Mutating a nanobody against a DsrE/DsrF-like protein

The target, a DsrE/DsrF-like family protein from Alphaproteobacteria: MDVLLHITSPDAARIGASLGRALSEQGASWGCFLTNDGVKALVDPAFAVASKNAARVAVCEHSWDLHMAGLDCPVERGSQTVNSALMAEAGRVISL

The starting binder, a 120-residue nanobody: QVQLQESGGGLVQAGGSLRLSCAASGSTDIIVVTGWYRQAPGKEREQVAGISANGITRYADSVKGRFTISRDNDTVYLQMNSLKPEDTAVYYCAAGYVYLWSLEEAYDYWGQGTQVTVSS

This is the structural model for those sequences.
């Protein structure tokens, strides 16, 4: 994986979508890990569509349960072990 | 901008199988979640299965182990095995453009439905 986008707030949804789209257009492999309120980026239409071209989309399972209570998670639920593995595998990590 | 067409419904004996198809057309690249819903006469519509663009699936408890949702490009399938008379309903395909697949209100596009009838 060339780039991991670390999404930590809903305000990052639009720039995360733009970066993800640009990475896909360049043929780069990218993924995202969503944590804290950043899990709400999955309900932004631009980010949701851009993420279809990501190699991996995972949320912090605790953050999902806290901020999206009562809703089944539609993407991979990741622990901090998953986050650490993704960060170690990525060529670059960009926090938004 | 998105149209959904269900097919594959019909009459089947209890214990039998059916495979429903939901073909999407139009601006299908915006779809991130697809669900199958059913409504029996006099009952509220309920989700029986869902699939996300990332391949994550969910099922109602009443169909777990018997139904399988899958996707191939713009077509979503529902394989229904070991059918029971209580599975008799109109089955609807629904699609949404955000990752809110457990809320019926979050699905923006709906098909017209296909009848499934399971006789004993």
């Amino acid at each position: 994986m060339d780039v991991l986008l670390h999404i930590t707030s809903p305000d990052a949804a639009r720039i995360g979508a733009s970066l993800g789209r640009a990475l896909s257009e360049q043929g780069a492999s990218w993924g995202c890990f969503l944590t804290n309120d950043g899990v709400k980026a999955l309900v932004d239409p631009a980010f949701a569509v851009a993420s279809k071209n990501a190699a991996r989309v995972a949320v912090c399972e605790h953050s999902w349960d806290l901020h999206m209570a009562g809703l089944d998670c539609p993407v991979e639920r990741g622990s901090q072990t998953v986050n650490s593995a993704l960060m170690a595998e990525a060529g670059r990590v960009i926090s938004l | 901008q998105v149209q959904l067409q269900e097919s594959g419904g019909g009459l089947v004996q209890a214990g039998g199988s059916l495979r429903l198809s939901c073909a999407a057309s139009g601006s299908t690249d915006i779809i991130v979640v697809t669900g199958w819903y059913r409504q029996a006469p006099g009952k509220e519509r309920e989700q029986v299965a869902g699939i996300s663009a990332n391949g994550i699936t969910r099922y109602a408890d009443s169909v777990k182990g018997r139904f399988t949702i899958s996707r191939d490009n713009d077509t979503v399938y529902l394989q229904m095995n070991s059918l029971k008379p209580e599975d008799t309903a109109v089955y609807y395909c629904a699609a949404g453009y955000v990752y809110l697949w457990s809320l019926e209100e979050a699905y923006d596009y709906w098909g017209q439905g296909t009848q499934v009838t399971v006789s004993s």

The site joined a helical patch of the target (Leu42, Val43, Pro45, Ala48, Val49, Ser51 and Lys52) to a loop running from Gly70 to Val75. The nanobody's CDR1 lay against the helical patch, CDR2 mainly against the loop, and CDR3 across both. Residues are numbered sequentially along each chain, without an antibody numbering scheme.

All structures and outcomes here were computed, and no affinity was measured. Each variant was built on the current lead, initially the starting nanobody, and compared with it.

1. Arg58Tyr/Tyr99Ala sent computed binding down sharply. In CDR2, Arg58 had formed a salt bridge with target Asp72. In CDR3, Tyr99 had packed against target Leu42, Ala48, Pro74 and Val75, hydrogen bonding to Ser51 and, backbone to backbone, to Leu42. Both the positive charge and the bridging ring were removed, and the variant had no reliable pose.

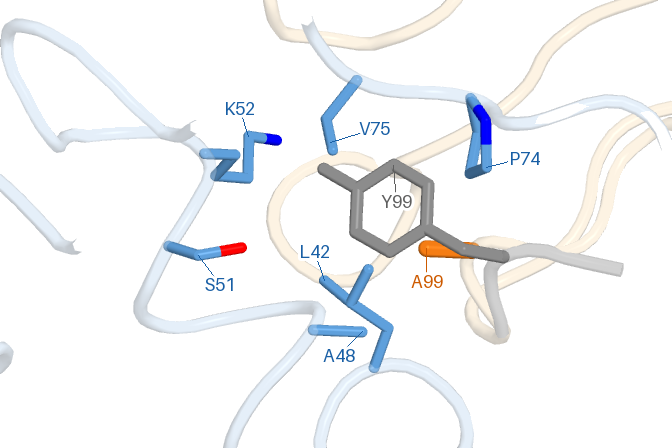
Tyr99Ala beside target Leu42, Ser51 and Pro74, with the old side chain gray, the new one orange and target residues blue. These views use one predicted model apiece and draw its polar contacts as dashes; the text counts only contacts that most of the models share.

2. With Tyr99Val/Trp101Val, computed binding fell steeply. Trp101 in CDR3 had lain along target Asp72, Cys73 and Pro74 and hydrogen bonded to the Asp72 backbone. Two short valines probably could not cover the same surface as two aromatic residues, and no dependable complex emerged.

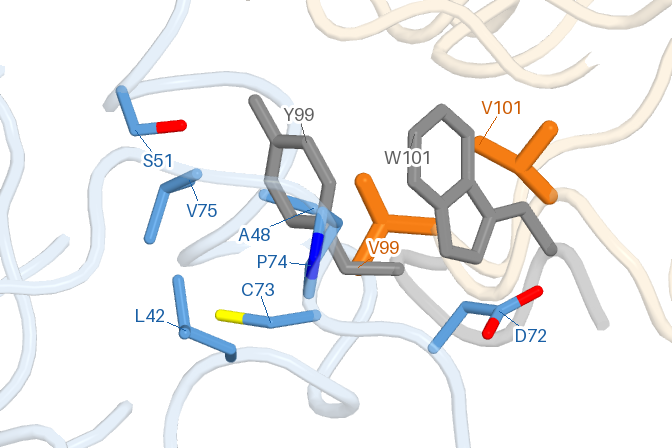
Tyr99Val/Trp101Val with target Leu42, Asp72, Cys73 and Pro74.

3. Ser102Asp raised computed binding and became the current lead. This CDR3 position kept its hydrogen bond to the backbone of target Asp72 and now also packed against Leu71 and Asp72. Two neighboring negative charges would normally repel, so the added contact may have outweighed that cost.

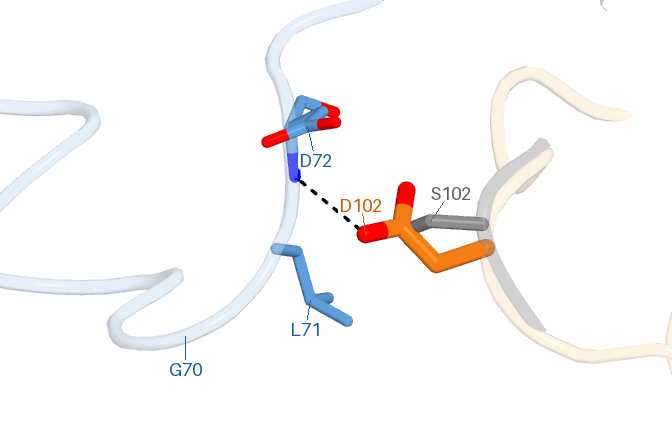
Ser102Asp next to target Gly70, Leu71 and Asp72.

4. Computed binding dropped heavily for Ser52Trp/Tyr99Met. The nanobody's small Ser52, in CDR2, had touched target Pro74 and hydrogen bonded to its backbone. Tryptophan may have crowded that spot, while methionine lacked the ring and hydroxyl of Tyr99. Without a trustworthy pose, neither explanation could be checked.

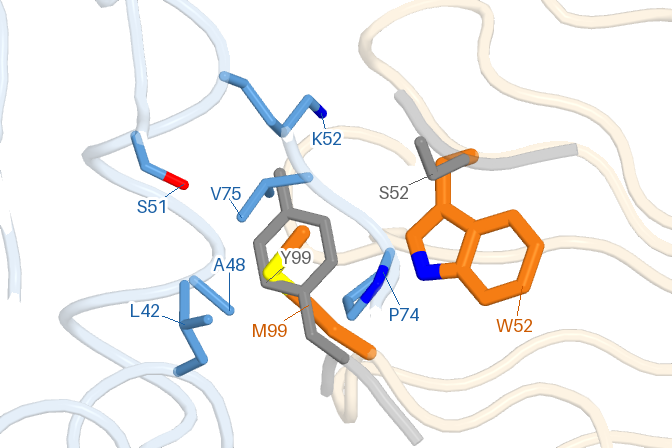
Ser52Trp/Tyr99Met near target Leu42, Ser51, Pro74 and Val75.

5. Asp29Glu/Ala53Phe/Asp102His lowered computed binding. Glu29 in CDR1 preserved a backbone hydrogen bond to target Lys52, and Phe53 in CDR2 packed against that lysine as alanine had. His102 still touched target Leu71 but lost both packing and hydrogen bonding with Asp72, a plausible but unisolated cause.

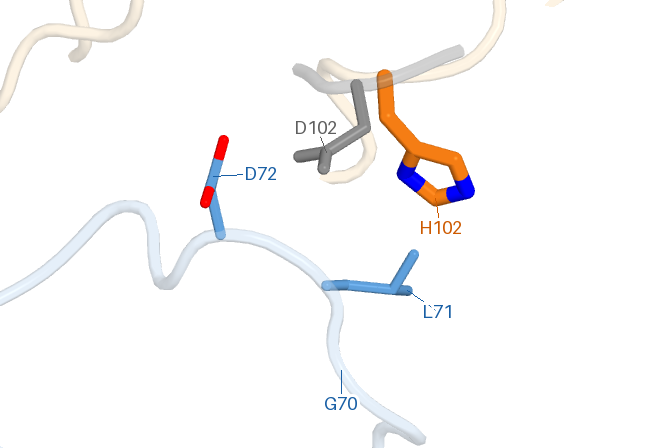
Asp102His beside target Leu71 and Asp72.

6. Ile56Val/Asp102Ser/Leu103Arg brought a large fall in computed binding. Val56 in CDR2 still met target Pro74 and Val75, but Ser102 held no stable contact. Arg103 only grazed target Leu71, where Leu103 had no consistent contact in the current lead. Elsewhere, Arg58 lost its packing on target Asp72 and Val98 on target Val43, suggesting a looser fit on both sides of the site.

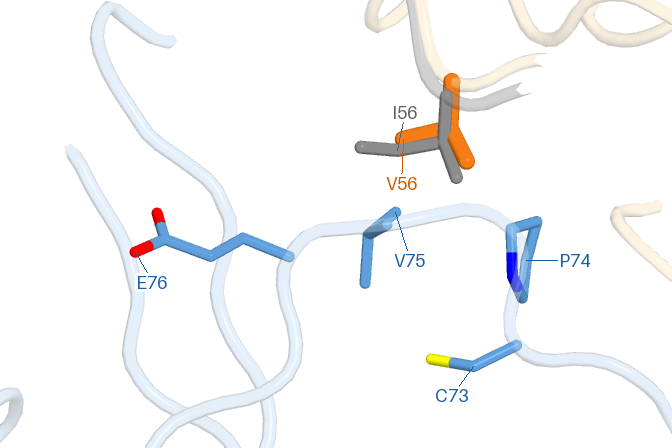
Ile56Val against target Pro74 and Val75.

7. For Ile56Leu/Tyr99Phe/Trp101Arg, computed binding went far down. The variant could not be placed with confidence. Leucine reshaped the side chain facing target Pro74 and Val75, phenylalanine removed the hydroxyl suited to bonding with target Ser51, and arginine put a flexible, charged chain where a ring had covered the target loop. Their separate effects were unknown.

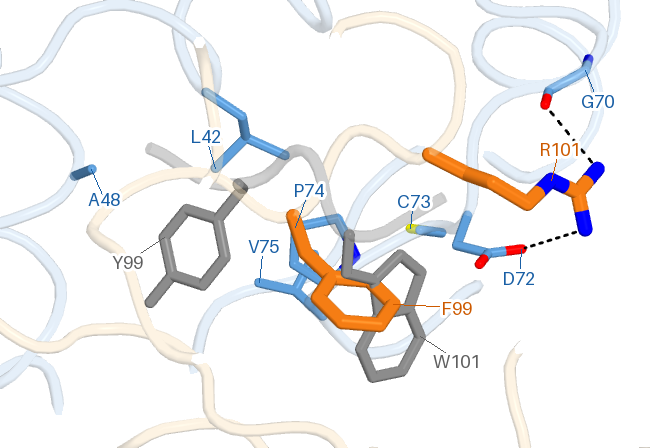
Tyr99Phe/Trp101Arg with target Leu42, Asp72, Pro74 and Val75.

8. Computed binding went up with Ile56Lys/Tyr97Pro/Val98Thr, which became the current lead. Lys56 packed against target Pro74 and Val75 as isoleucine had, presumably through its hydrocarbon stem. In CDR3, Thr98 kept valine's contacts with target Val43 and Pro45, while Pro97 traded tyrosine's packing on Pro45 for light touches on Pro45, Ala48 and Val49. The contacts did not readily explain the gain, though proline may have steadied CDR3.

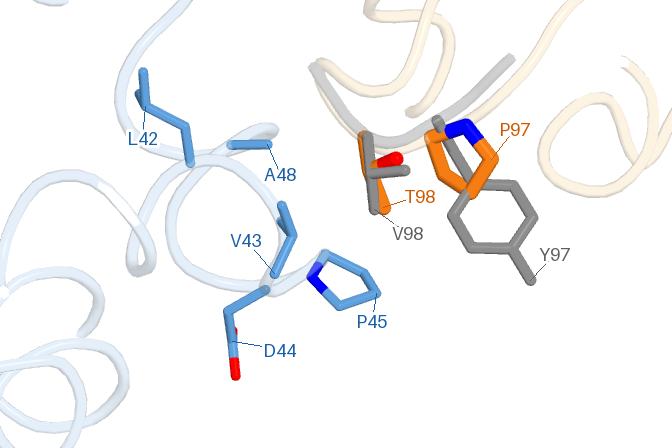
Tyr97Pro/Val98Thr near target Val43, Pro45 and Ala48.

9. Thr28Arg/Thr98Ile left computed binding about level. Arg28 in CDR1 only brushed target Lys52, like threonine before it, and Ile98 covered the same target Val43 and Pro45. Lys56 gained hydrogen bonds to the backbone of target Cys73 and Val75 without a net benefit, and the current lead stayed.

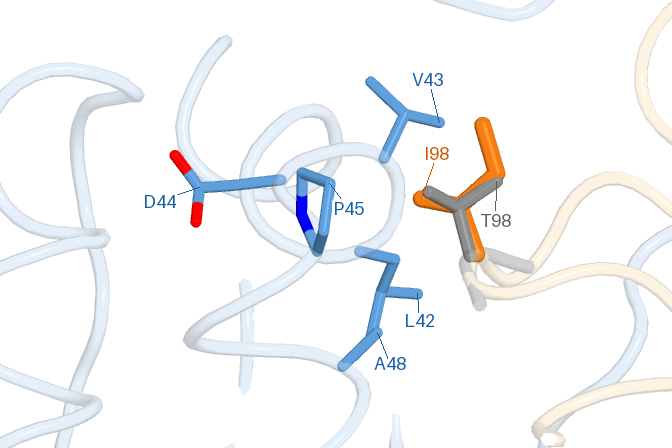
Thr98Ile beside target Val43 and Pro45.

10. Asp29Glu/Val32Pro/Arg58Tyr cut computed binding severely, leaving no credible pose. Val32 in CDR1 had rested on target Ala48, Val49 and Lys52. Proline could have distorted the neighboring backbone, through which Asp29 and Ile31 bonded to target Lys52, and Tyr58 could not replace the salt bridge to target Asp72.

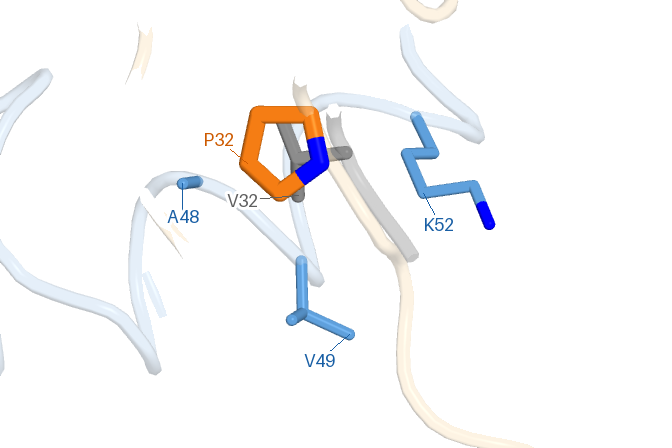
Val32Pro, laid onto the earlier design's pose, with target Ala48, Val49 and Lys52.

11. Asn54Thr/Trp101Phe moved computed binding up and was carried forward as the current lead. Thr54 in CDR2 kept asparagine's packing on target Val75 and added a hydrogen bond to the backbone of Pro74. Phe101 gave up tryptophan's hydrogen bond but still covered target Asp72, Cys73 and Pro74. A smaller ring apparently sufficed, although neither mutation was tested alone.

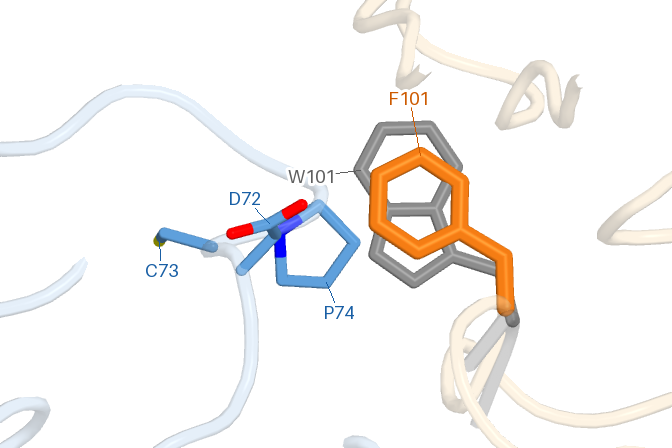
Trp101Phe along target Asp72, Cys73 and Pro74.

12. A steep decline in computed binding followed Val32Phe/Thr98Phe. Both positions had held compact, branched side chains against the target's helical patch, Val32 at Ala48, Val49 and Lys52, and Thr98 at Val43 and Pro45. No convincing pose was found, perhaps because one or both rings were too bulky.

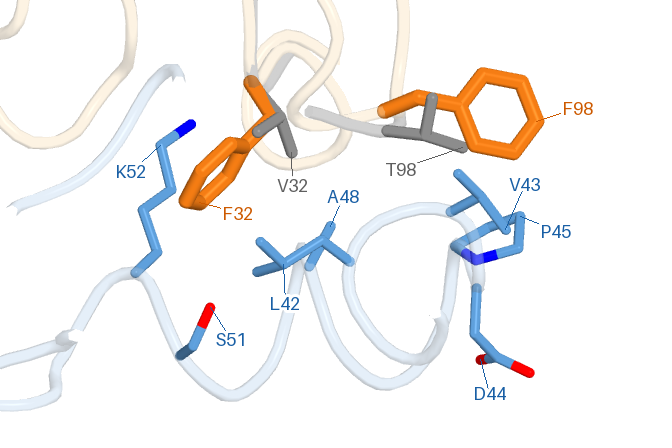
Val32Phe/Thr98Phe near target Val43, Pro45, Ala48 and Lys52.

13. Lys56Ile/Pro97Asn/Thr98Val made little difference to computed binding and was not kept. The restored Ile56 and Val98 met the same target residues as lysine and threonine, while Asn97 packed on target Pro45 as proline had in the current lead. Positions 56 and 98 thus seemed to accept polar or nonpolar side chains.

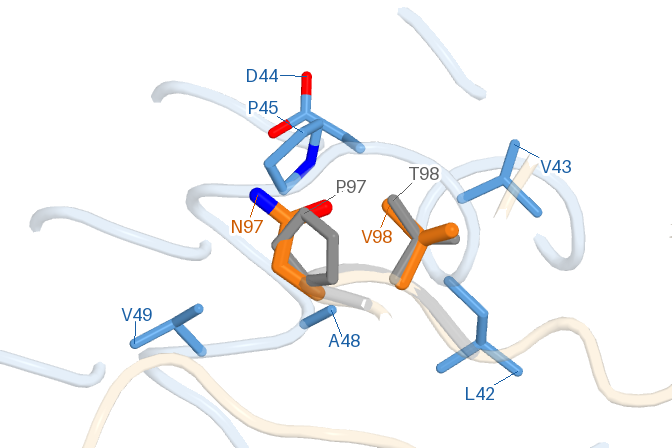
Pro97Asn/Thr98Val beside target Val43 and Pro45.

14. With Ile31Trp/Asp102Leu/Leu103Phe, computed binding plunged. Ile31 had bonded through its backbone to target Lys52, Asp102 had gripped target Leu71 and Asp72, and Leu103 had by now settled against Leu71. Larger hydrophobic side chains may have disturbed either end of the interface, but the pose was too uncertain to tell.

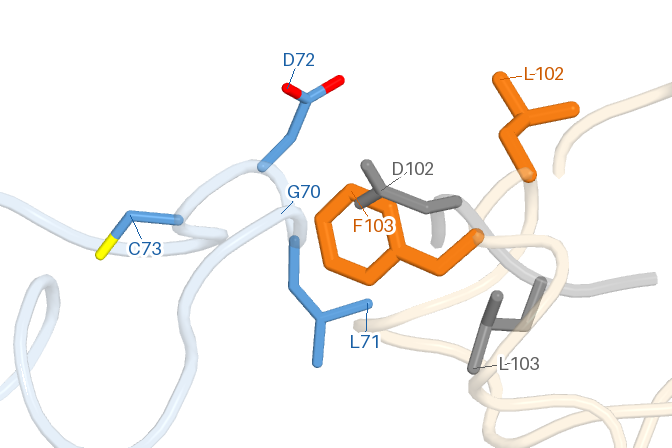
Asp102Leu/Leu103Phe by target Leu71 and Asp72.

15. Tyr99Asn/Asp102Thr/Leu103Phe drove computed binding far lower. Asn99 still touched target Leu42 and Pro74 and bonded to the Leu42 backbone, but no longer reached Ala48, Ser51 or Val75. Thr102 retained only packing on target Asp72, and Phe103 lost steady contact with target Leu71. CDR3 had lost contacts on both halves of the site.

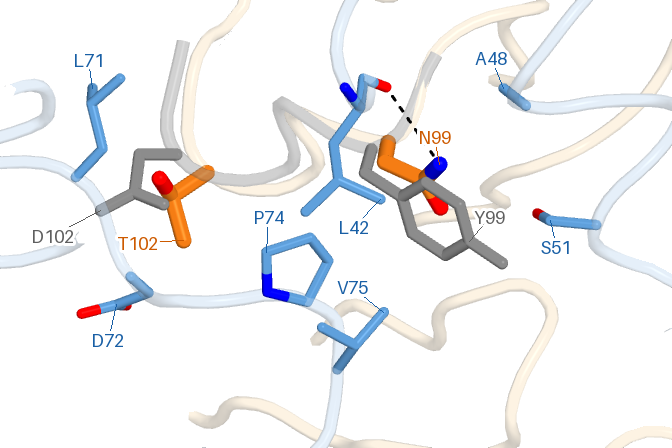
Tyr99Asn/Asp102Thr with target Leu42, Ser51, Leu71 and Asp72.

16. Asp29Glu alone held computed binding essentially steady, so Asp29 was retained. The hydrogen bond to target Lys52 came from the nanobody's backbone, which probably explains why a longer side chain mattered little. This also pointed to the accompanying mutations as the likelier causes of the losses in variants 5 and 10.

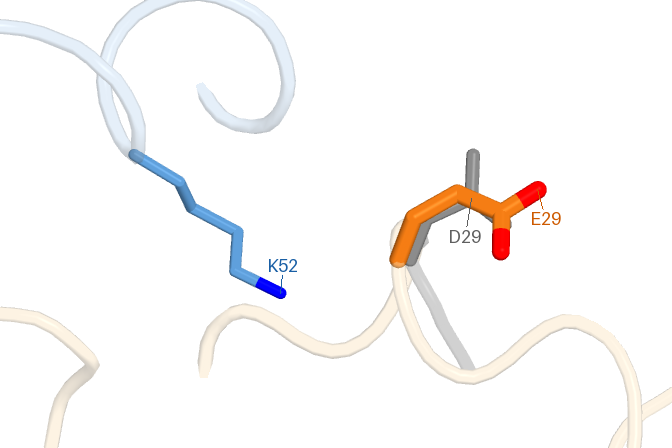
Asp29Glu next to target Lys52.

17. Computed binding sank a long way for Tyr99Val/Asp102Tyr, and no pose was well supported. Valine was probably too short to span target Leu42 and Pro74 as Tyr99 had, while Tyr102 put a large ring where a compact residue had bonded to the backbone of target Asp72.

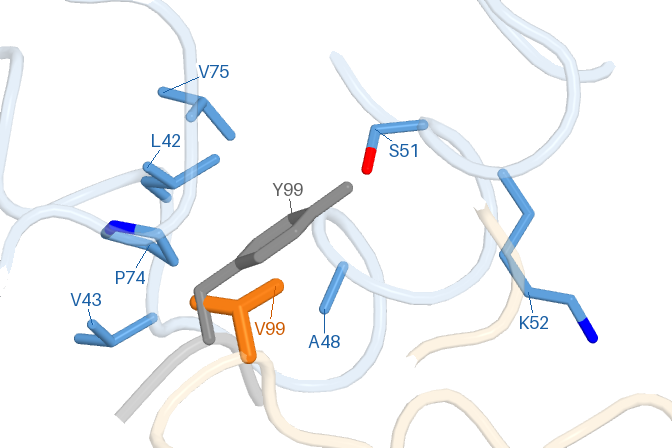
Tyr99Val among target Leu42, Ala48, Ser51 and Pro74.

18. Tyr99Leu by itself took computed binding down drastically. Leucine is hydrophobic but lacks tyrosine's reach, flat ring and hydroxyl, and the variant had no reliable pose. This single mutation suggested that the space between target Leu42, Ser51 and Pro74 needed more than nonpolar bulk, consistent with every other replacement of Tyr99.

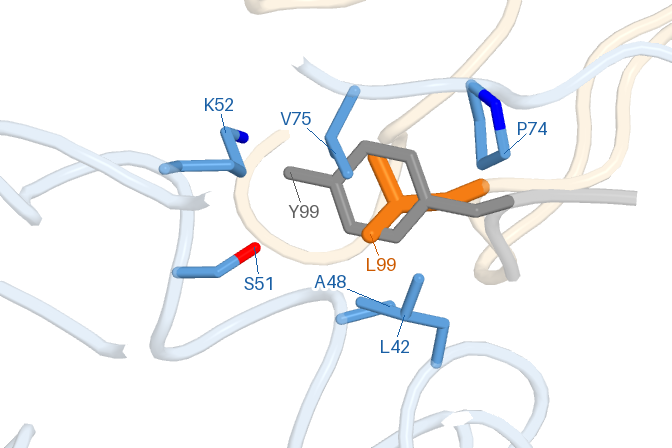
Tyr99Leu among target Leu42, Ser51, Pro74 and Val75.

19. Reverting with Pro97Tyr reduced computed binding. Both residues packed on target Pro45, and the nanobody's Ala53 even regained contact with target Lys52, so the contacts did not account for the drop. The result supported a role for Pro97 in variant 8. Since asparagine had been tolerated in variant 13, small size may have mattered more than rigidity.

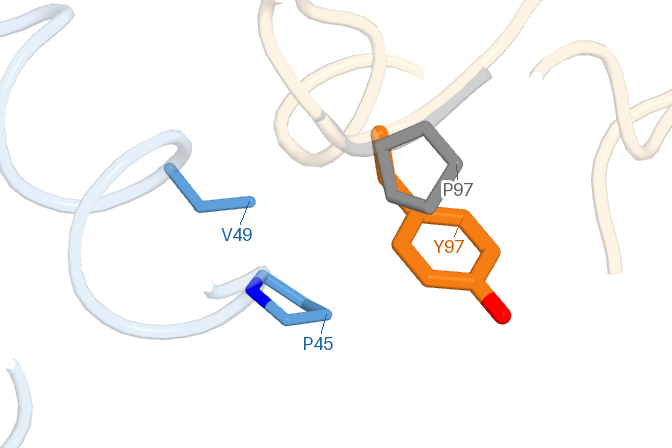
Pro97Tyr beside target Pro45 and Val49.

The best design overall was variant 11, carrying Asn54Thr/Ile56Lys/Tyr97Pro/Val98Thr/Trp101Phe/Ser102Asp. Its computed binding was far above that of the starting nanobody, and its interface was predicted with confidence.

The final sequence: QVQLQESGGGLVQAGGSLRLSCAASGSTDIIVVTGWYRQAPGKEREQVAGISATGKTRYADSVKGRFTISRDNDTVYLQMNSLKPEDTAVYYCAAGPTYLFDLEEAYDYWGQGTQVTVSS

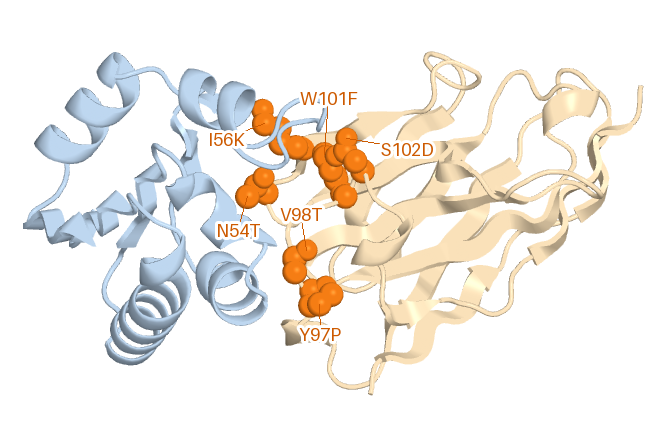
The final complex, with the target pale blue, the nanobody pale orange and the side chains that differ from the start as orange spheres.

For this target, the predictions favored a binder anchored by Tyr99, which bridged the helical patch and the loop and hydrogen bonded to target Leu42 and Ser51. Along the loop, they favored an aromatic residue at binder position 101 and aspartate at 102, despite the nearby charge of target Asp72. The preferred CDR2 offered small hydroxyl side chains, Ser52 and Thr54, to the backbone of target Pro74, and Arg58 to Asp72, though these were never tested singly. Against the helical patch, compact residues suited binder positions 32 and 97, while 98 accepted threonine, valine or isoleucine and CDR1 held target Lys52 through its backbone.

The clearest things to avoid were replacing Tyr99 and returning tyrosine to position 97. Predicted binding also fell whenever a variant gave up Arg58 or Asp102, or put large rings at binder positions 32, 52 or 98, though always in combination with other mutations.